The target, a bacterial peptidylprolyl isomerase or one domain of it, had this sequence: MRASHILLEHKMKWPPSKQRHHRSQDDAERTMLEVRSRIVDGESFSDLAQTYSDCSSRSDGGDLGRFSHGQMVRKFSDAAFALEVGELSNLVHTEFGVHLILRTE

The starting design, a 77-residue minibinder, had this sequence: SVEEIERLIDELVEAFERRDEPEAKELLKRLVDQVRETDDQEVLRKLKRVLERLAPQAEGDLMLPLYGTFEVIEEKQ

Here is the predicted structure of the unmutated complex.
Amino acid sequence: MRASHILLEHKMKWPPSKQRHHRSQDDAERTMLEVRSRIVDGESFSDLAQTYSDCSSRSDGGDLGRFSHGQMVRKFSDAAFALEVGELSNLVHTEFGVHLILRTE
Amino acid sequence: SVEEIERLIDELVEAFERRDEPEAKELLKRLVDQVRETDDQEVLRKLKRVLERLAPQAEGDLMLPLYGTFEVIEEKQ
């Protein structure tokens, strides 16, 4: 499959040396709900990824390329593979933060 | 195979040193597949130590496959 995502990072549990974000989980969730609503209302996923995402893929509109089930962290992989092509996920939580996922292939 | 995993580890470390993110992503995806097929605990512990060393350097797209690989190793230990 192929998917794009937006990540809003918050407190990370692993690895211990990666505690660098000050955003709370509640703040990440509130911001992502607003972003999701804007996408549903017609704003570009790609543009919002470039504006909001904490991942380097933001410069590619959030594109992660192709991957098979289980090649990504489990919570992300399970959520992504539950999507139909073209479907936008609800908020997906990982140890890195909160994601929105758009399945593109 | 143990030999394939050891080769992929060397390539992964080099990709991180060059900051070759596309190569590192592909190597991590291949490592996940090899780890699922391997029960050799010594090579899995070696890979786990390498991933723990590389994880602080990983950002963006590399975090998902890197921690995905780590999760598969944990399942086998």

The binder met the target mainly through helices 2 and 4. From helix 4, binder Leu64 lay among the target's Leu64, Met72, Phe76 and Phe96, and its backbone hydrogen-bonded to that of target Val73. Around this nonpolar center, binder Asp61 hydrogen-bonded to target Ser57, and binder Glu75 formed a salt bridge with target Arg74. Helix 2 lay against target residues 66 to 71.

Every structure and binding outcome described here was predicted by computation, not measured. Each variant carried replacements in the binder and was compared with the parent sequence, the best design up to that point.

## Variant 1: Val43Ile

Val43, in helix 3, had no lasting contact with the target. Its replacement by isoleucine was predicted to be tolerated, without gain, and the parent sequence was kept. Ile43 also stayed clear of the target, so its extra carbon probably mattered little.

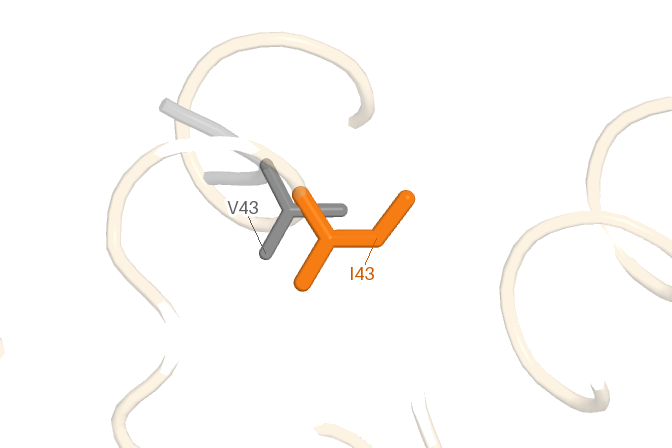
Val43Ile, with no target residue near enough to draw; close-ups show the old side chain in gray, the new in orange and target residues in blue. Each close-up shows one of several predicted models, with close polar atoms joined by dashes; a bond that most other predictions lack is treated as absent in the text.

## Variant 2: Val32Glu and Leu66Thr

Val32, in helix 2, rested against target Gln71, whereas Leu66, in helix 4, had no steady partner. The pair was predicted to be highly damaging, and no reliable binding arrangement emerged. A charge in a nonpolar contact could have been responsible, as could threonine's poor fit to helices.

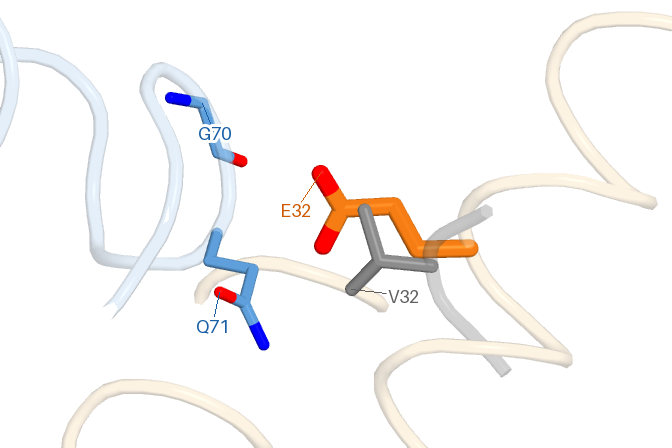
Val32Glu with target Gly70 and Gln71.

## Variant 3: Lys29Glu and Glu71Gln

Lys29, in helix 2, hydrogen-bonded to the backbone of target Arg66 and both bonded to and lay against target Gln71. Glu71, in helix 4, touched target Val73 and hydrogen-bonded to the backbone of target Arg74. This variant was inferior by the score and could not be docked with confidence. Glutamate cannot donate hydrogen bonds as lysine does, and glutamine lacks a charge to complement Arg74; either loss may have counted.

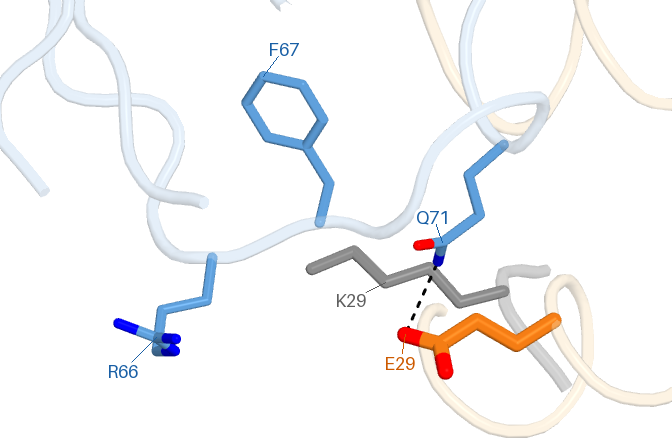
Lys29Glu with target Arg66, Phe67 and Gln71.

## Variant 4: Met63Ala

Met63, in helix 4, leaned on target Phe96. Shortening it to alanine was predicted to be neutral, and the parent sequence stood. Ala63 still reached Phe96, suggesting that the outer part of methionine contributed little.

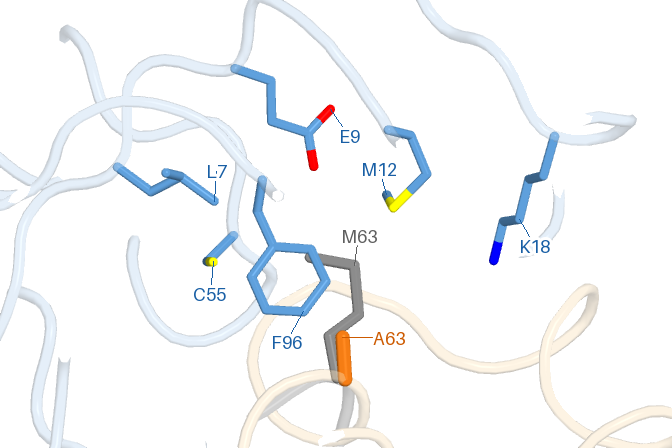
Met63Ala with target Leu7, Glu9, Met12 and Phe96 among its neighbors.

## Variant 5: Ala55Tyr

Ala55, in helix 3, only grazed the target's Trp14, Pro15 and Lys18. Tyrosine here was predicted to destabilize the complex. The binder's placement became uncertain, perhaps because a large ring fitted poorly against this target loop.

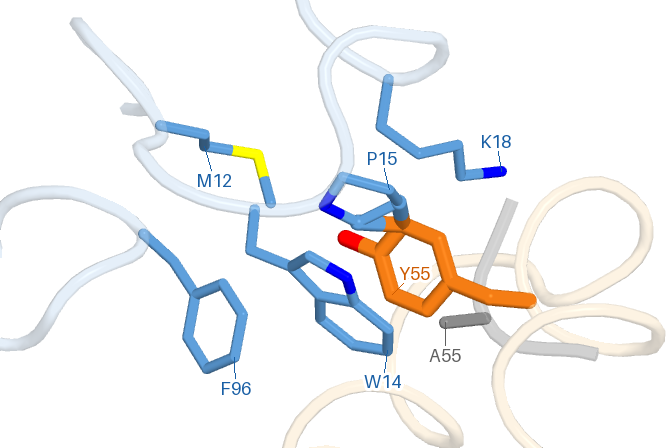
Ala55Tyr with target Met12, Trp14, Pro15, Lys18 and Phe96.

## Variant 6: Glu3Ala

Glu3, in helix 1, made no persistent contact with the target. The alanine variant was equivalent by the score and was not retained. Ala3 likewise touched no target residue, so the lost charge was probably too remote to matter.

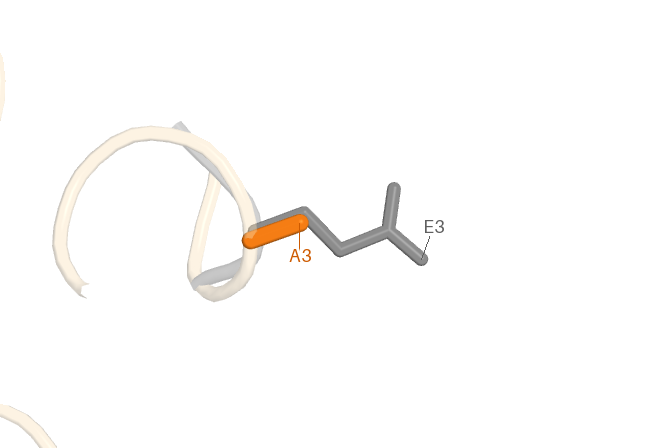
Glu3Ala, with no target residue close enough to be shown.

## Variant 7: Met63Trp

Met63, the neighbor of target Phe96, was next enlarged to tryptophan. The replacement was predicted to be tolerated but no better, leaving the parent sequence unchanged. Trp63 reached the target's Met12, Trp14 and Pro15 as well as Phe96, and binder Pro56, Leu66 and Tyr67 gained contacts too. A broader interface thus did not guarantee a better prediction.

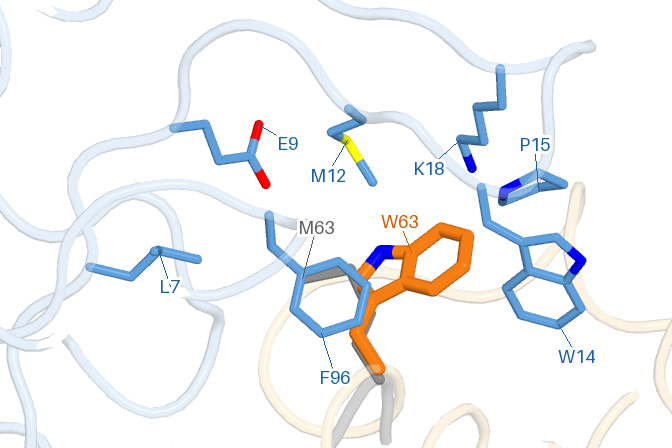
Met63Trp with nearby target residues, including Met12, Trp14, Pro15 and Phe96.

## Variant 8: Ala55Phe and Glu59Tyr

Ala55 lightly touched the target's Trp14, Pro15 and Lys18, while Glu59, in the loop before helix 4, brushed target Lys18 and Ser56. Together the two aromatic replacements were predicted to be damaging. No dependable model of the complex resulted. The resemblance to Ala55Tyr suggested trouble with a ring at 55, although Tyr59 may have contributed.

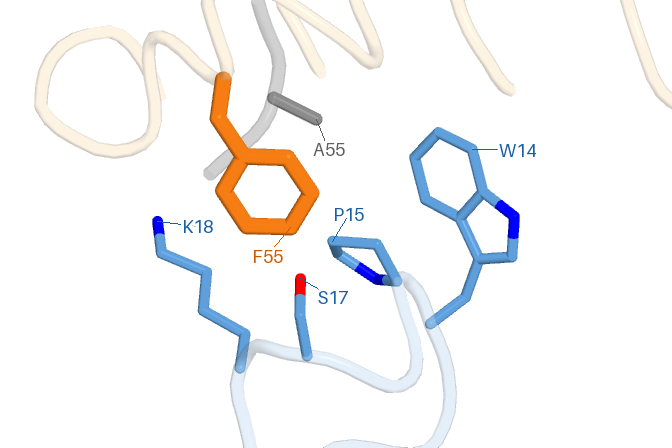
Ala55Phe, with the variant laid onto the earlier design's pose, beside target Trp14, Pro15, Ser17 and Lys18.

## Variant 9: Glu59Asp

Glu59, in marginal contact with target Lys18 and Ser56, was shortened by one carbon to aspartate. This was predicted to be highly advantageous, and the variant became the parent sequence. Asp59 hydrogen-bonded to both the side chain and the backbone of target Ser56. Binder Pro56 also gained contact with target Pro15, and binder Tyr67 with target Glu95. With the charge unchanged, the likely explanation was geometry: a shorter, less flexible side chain held the carboxylate where Ser56 could engage it.

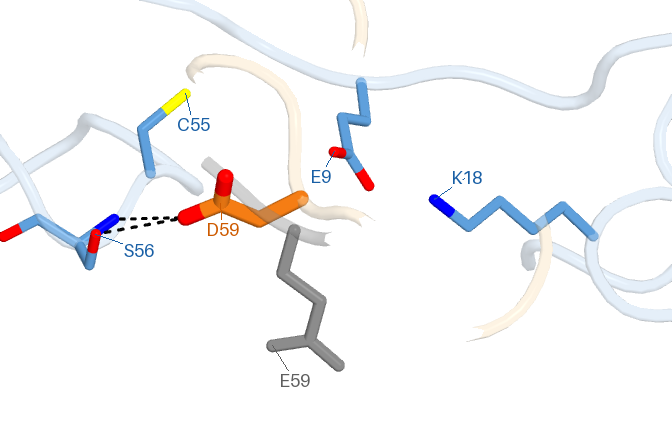
Glu59Asp with target Glu9, Lys18, Cys55 and Ser56.

## Variant 10: Pro22Lys and Gly68Ala

Pro22, in helix 2, had no regular target partner, and Gly68, in helix 4, skimmed target Met72 and Val73. The variant was superior by the score, and both replacements were carried forward. Ala68 settled against Met72 and binder Met63 gained target Trp14, while Lys22 made no steady contact. The added methyl group may have filled a gap, and alanine favors helices more than glycine does, but an effect of Lys22 could not be excluded.

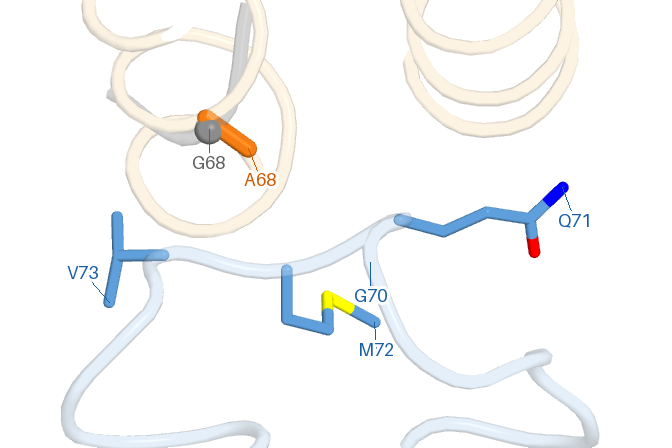
Gly68Ala with target Gly70, Gln71, Met72 and Val73.

## Variant 11: Lys29Glu and Gly60Leu

Lys29 bonded to the backbone of target Arg66 and lay along target Gln71. Gly60, in helix 4, scarcely met the target's Leu7, Glu9 and Cys55. The combination was predicted to destabilize the complex. Glu29 lost the hydrogen bond. Leu60 pressed against those three target residues plus Met12 and Asp54, but binder Leu64 lost contact with target Leu64. The added bulk may have displaced helix 4, though Glu29 had now appeared in two inferior variants.

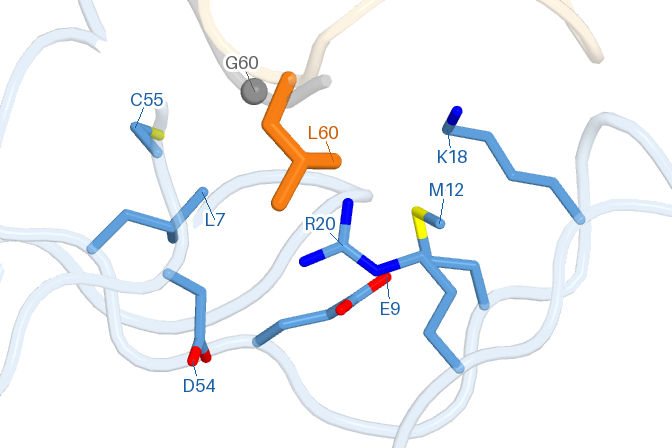
Gly60Leu with target residues including Leu7, Glu9, Met12, Asp54 and Cys55.

## Variant 12: Val32Thr and Ala55Asn

In this parent sequence, Val32 just reached target Gly70 and Gln71, and Ala55 sat against target Trp14 and Pro15. The double replacement was far inferior by the score. Thr32 only grazed Gly70, Asn55 had no steady partner, and binder Leu64, Leu66 and Tyr67 each lost a contact. Both new residues are more polar and less suited to helices, which may have loosened the fit.

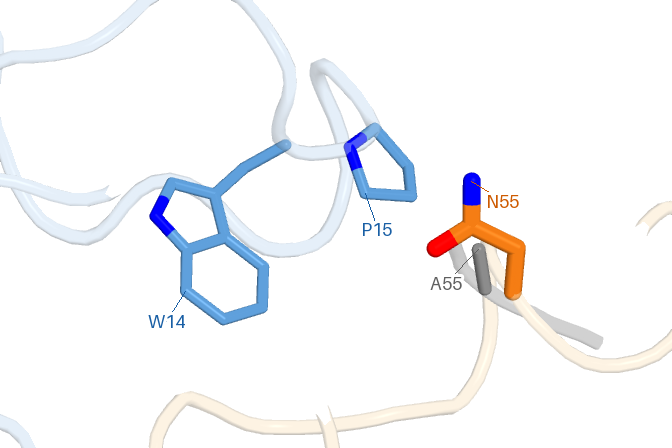
Ala55Asn with target Trp14 and Pro15.

## Variant 13: Met63Glu and Glu71Leu

Met63 touched target Trp14 and Phe96, while Glu71 lay on target Val73 and bonded to the backbone of target Arg74. Severe destabilization was predicted, with no trustworthy binding arrangement. Glu63 would bring a charge beside aromatic rings and near target Glu9, and leucine's side chain could not form the bond made by Glu71. Either could explain the result.

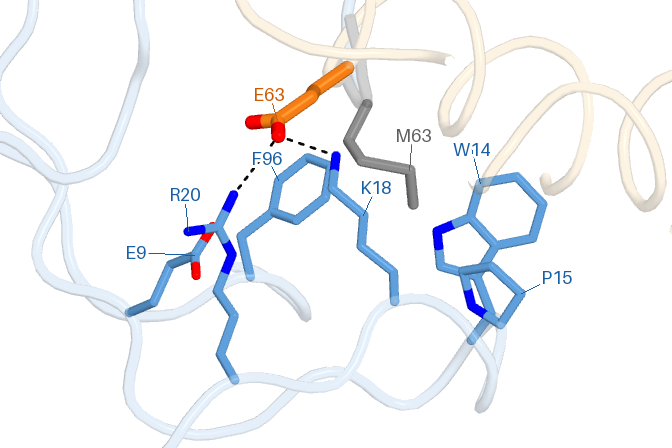
Met63Glu with target residues including Glu9, Trp14 and Phe96.

## Variant 14: Ala55Glu and Met63Leu

Ala55 rested on target Trp14 and Pro15, and Met63 on target Trp14 and Phe96. These replacements were predicted to stabilize the complex, and both entered the parent sequence. Glu55 formed a salt bridge with target Lys11, Leu63 kept Phe96, and binder Asp59 gained target Cys55. Binder positions 55, 63, 66, 67 and 70 all lost Trp14, suggesting that this contact was dispensable. The salt bridge was a plausible source of the gain, but neither replacement was tested alone.

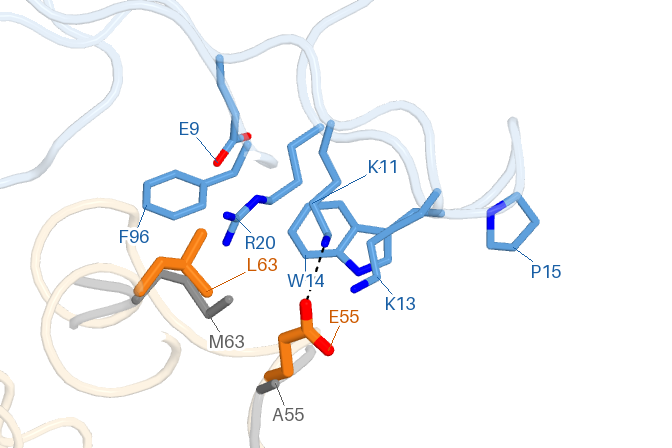
Met63Leu and Ala55Glu with target residues including Lys11, Trp14 and Phe96.

## Variant 15: Asp61Glu and Tyr67His

Both positions lay in helix 4. Asp61 hydrogen-bonded to target His5 and Ser57 and touched target Cys55 and Leu64; Tyr67 covered target Val73, Glu95 and Phe96. The variant was predicted to be very damaging. Glu61 lost the hydrogen bonds and approached the like charge of target Asp60. His67 bonded to Glu95 but lost Val73, and binder Ala58 and Asp59 each lost a hydrogen bond. The longer acid probably overshot its partners, although the smaller ring may also have mattered.

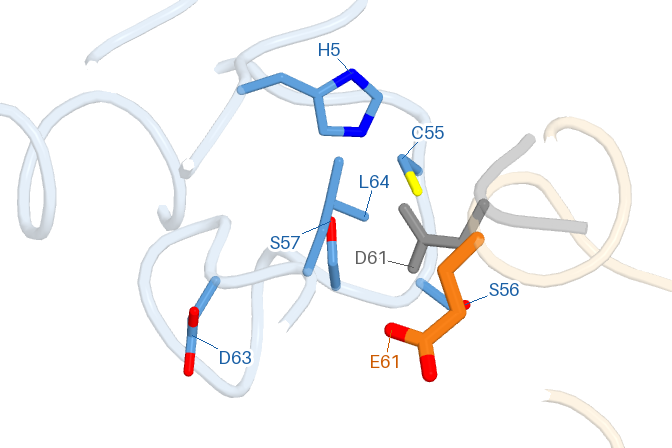
Asp61Glu with target residues including His5, Cys55, Ser57 and Leu64.

## Variant 16: Glu55Trp and Ala58Gln

Glu55 paired with target Lys11, and the backbone of loop residue Ala58 bonded to target Arg20. By the score, this variant was greatly inferior. Gln58 kept the backbone bond, but Trp55 traded the salt bridge for contact with target Trp14, Pro15 and Lys18. Binder Tyr67 and Phe70 regained Trp14, while binder Lys25 and Leu64 both lost target Leu64. A ring at 55 again seemed unfavorable, though Gln58 may have shared responsibility.

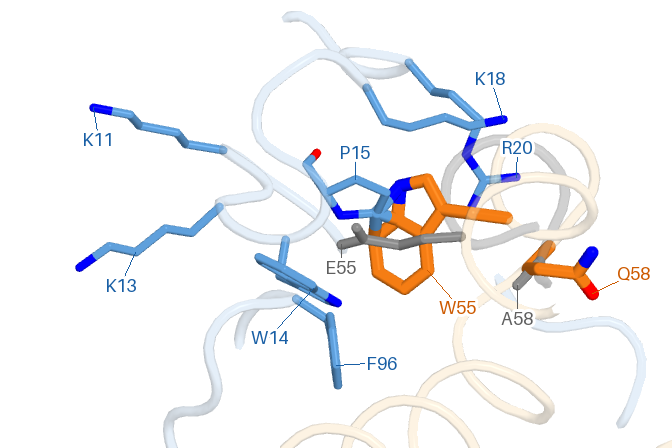
Glu55Trp and Ala58Gln with target residues including Lys11, Trp14, Pro15, Lys18 and Arg20.

## Variant 17: Lys25Tyr and Asp59Trp

Lys25, in helix 2, bonded to the backbone of target Leu64. Asp59 touched target Cys55 and bonded to the backbone of target Ser56. The pair was predicted to be damaging. Tyr25 preserved its bond and added packing against target Leu64 and Met72, but Trp59 merely brushed target Arg20, and binder Ala58, Pro65 and Tyr67 lost contacts. Given the earlier benefit of aspartate, its removal was the likelier cause.

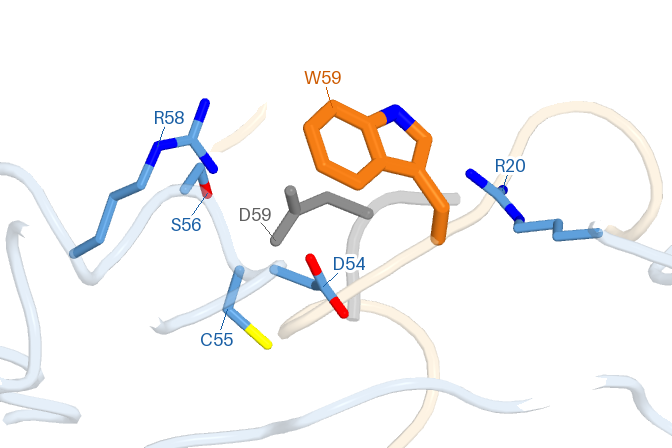
Asp59Trp with target Arg20, Asp54, Cys55, Ser56 and Arg58.

## Variant 18: Lys29Ala and Ala58Gly

Lys29 engaged target Arg66 and Gln71, and Ala58 made its backbone bond to target Arg20. Trimming both was predicted to destabilize the complex. Gly58 retained its bond, but Ala29 lost Arg66 and hardly reached Gln71. Binder Lys25 and Asp33 lost hydrogen bonds, and binder Pro65 left target Met72. Lys29 probably helped to seat helix 2, although a more flexible loop could also have been costly.

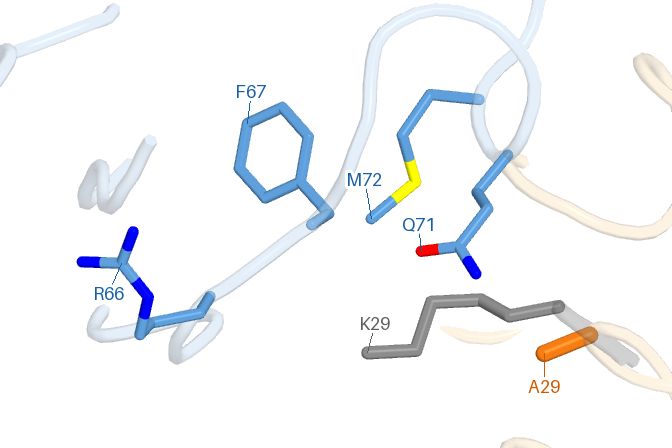
Lys29Ala with target Arg66, Phe67, Gln71 and Met72.

## The final design

The best design was variant 14, carrying Pro22Lys, Ala55Glu, Glu59Asp, Met63Leu and Gly68Ala. It was far superior to the starting design by the score, and its interface was predicted with confidence.

Its sequence was: SVEEIERLIDELVEAFERRDEKEAKELLKRLVDQVRETDDQEVLRKLKRVLERLEPQADGDLLLPLYATFEVIEEKQ

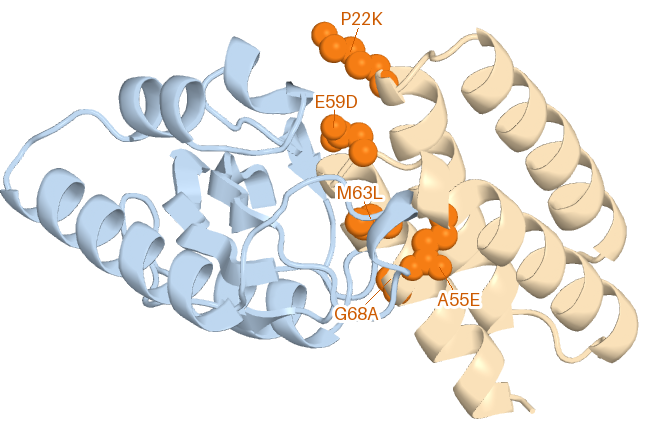
The whole final complex, with the target in pale blue, the binder in pale orange and side chains that differ from the start as orange spheres.

The predictions favored a nonpolar center surrounded by closely fitted polar contacts. Binder Leu64, never itself varied, occupied the patch formed by target Leu64, Met72, Phe76 and Phe96, flanked by binder Pro65, Tyr67 and Ala68. Position 63, beside target Phe96, accepted nonpolar side chains of very different sizes.

The clearest preference was for a short acid at binder position 59, facing target Ser56. The paired replacements, with less certainty, favored aspartate at 61 for target His5 and Ser57, glutamate at 55 for target Lys11, lysine at 29 for the backbone of target Arg66, and glutamate at 71 for the backbone of target Arg74.

The predictions argued against aromatic rings at 55 and 59 and, tentatively, against bulk at 60, a negative charge at 63 and polar residues at 32. Additional packing, particularly on target Trp14, was not favored when it came at the expense of well-placed hydrogen bonds, salt bridges or the central leucine contact.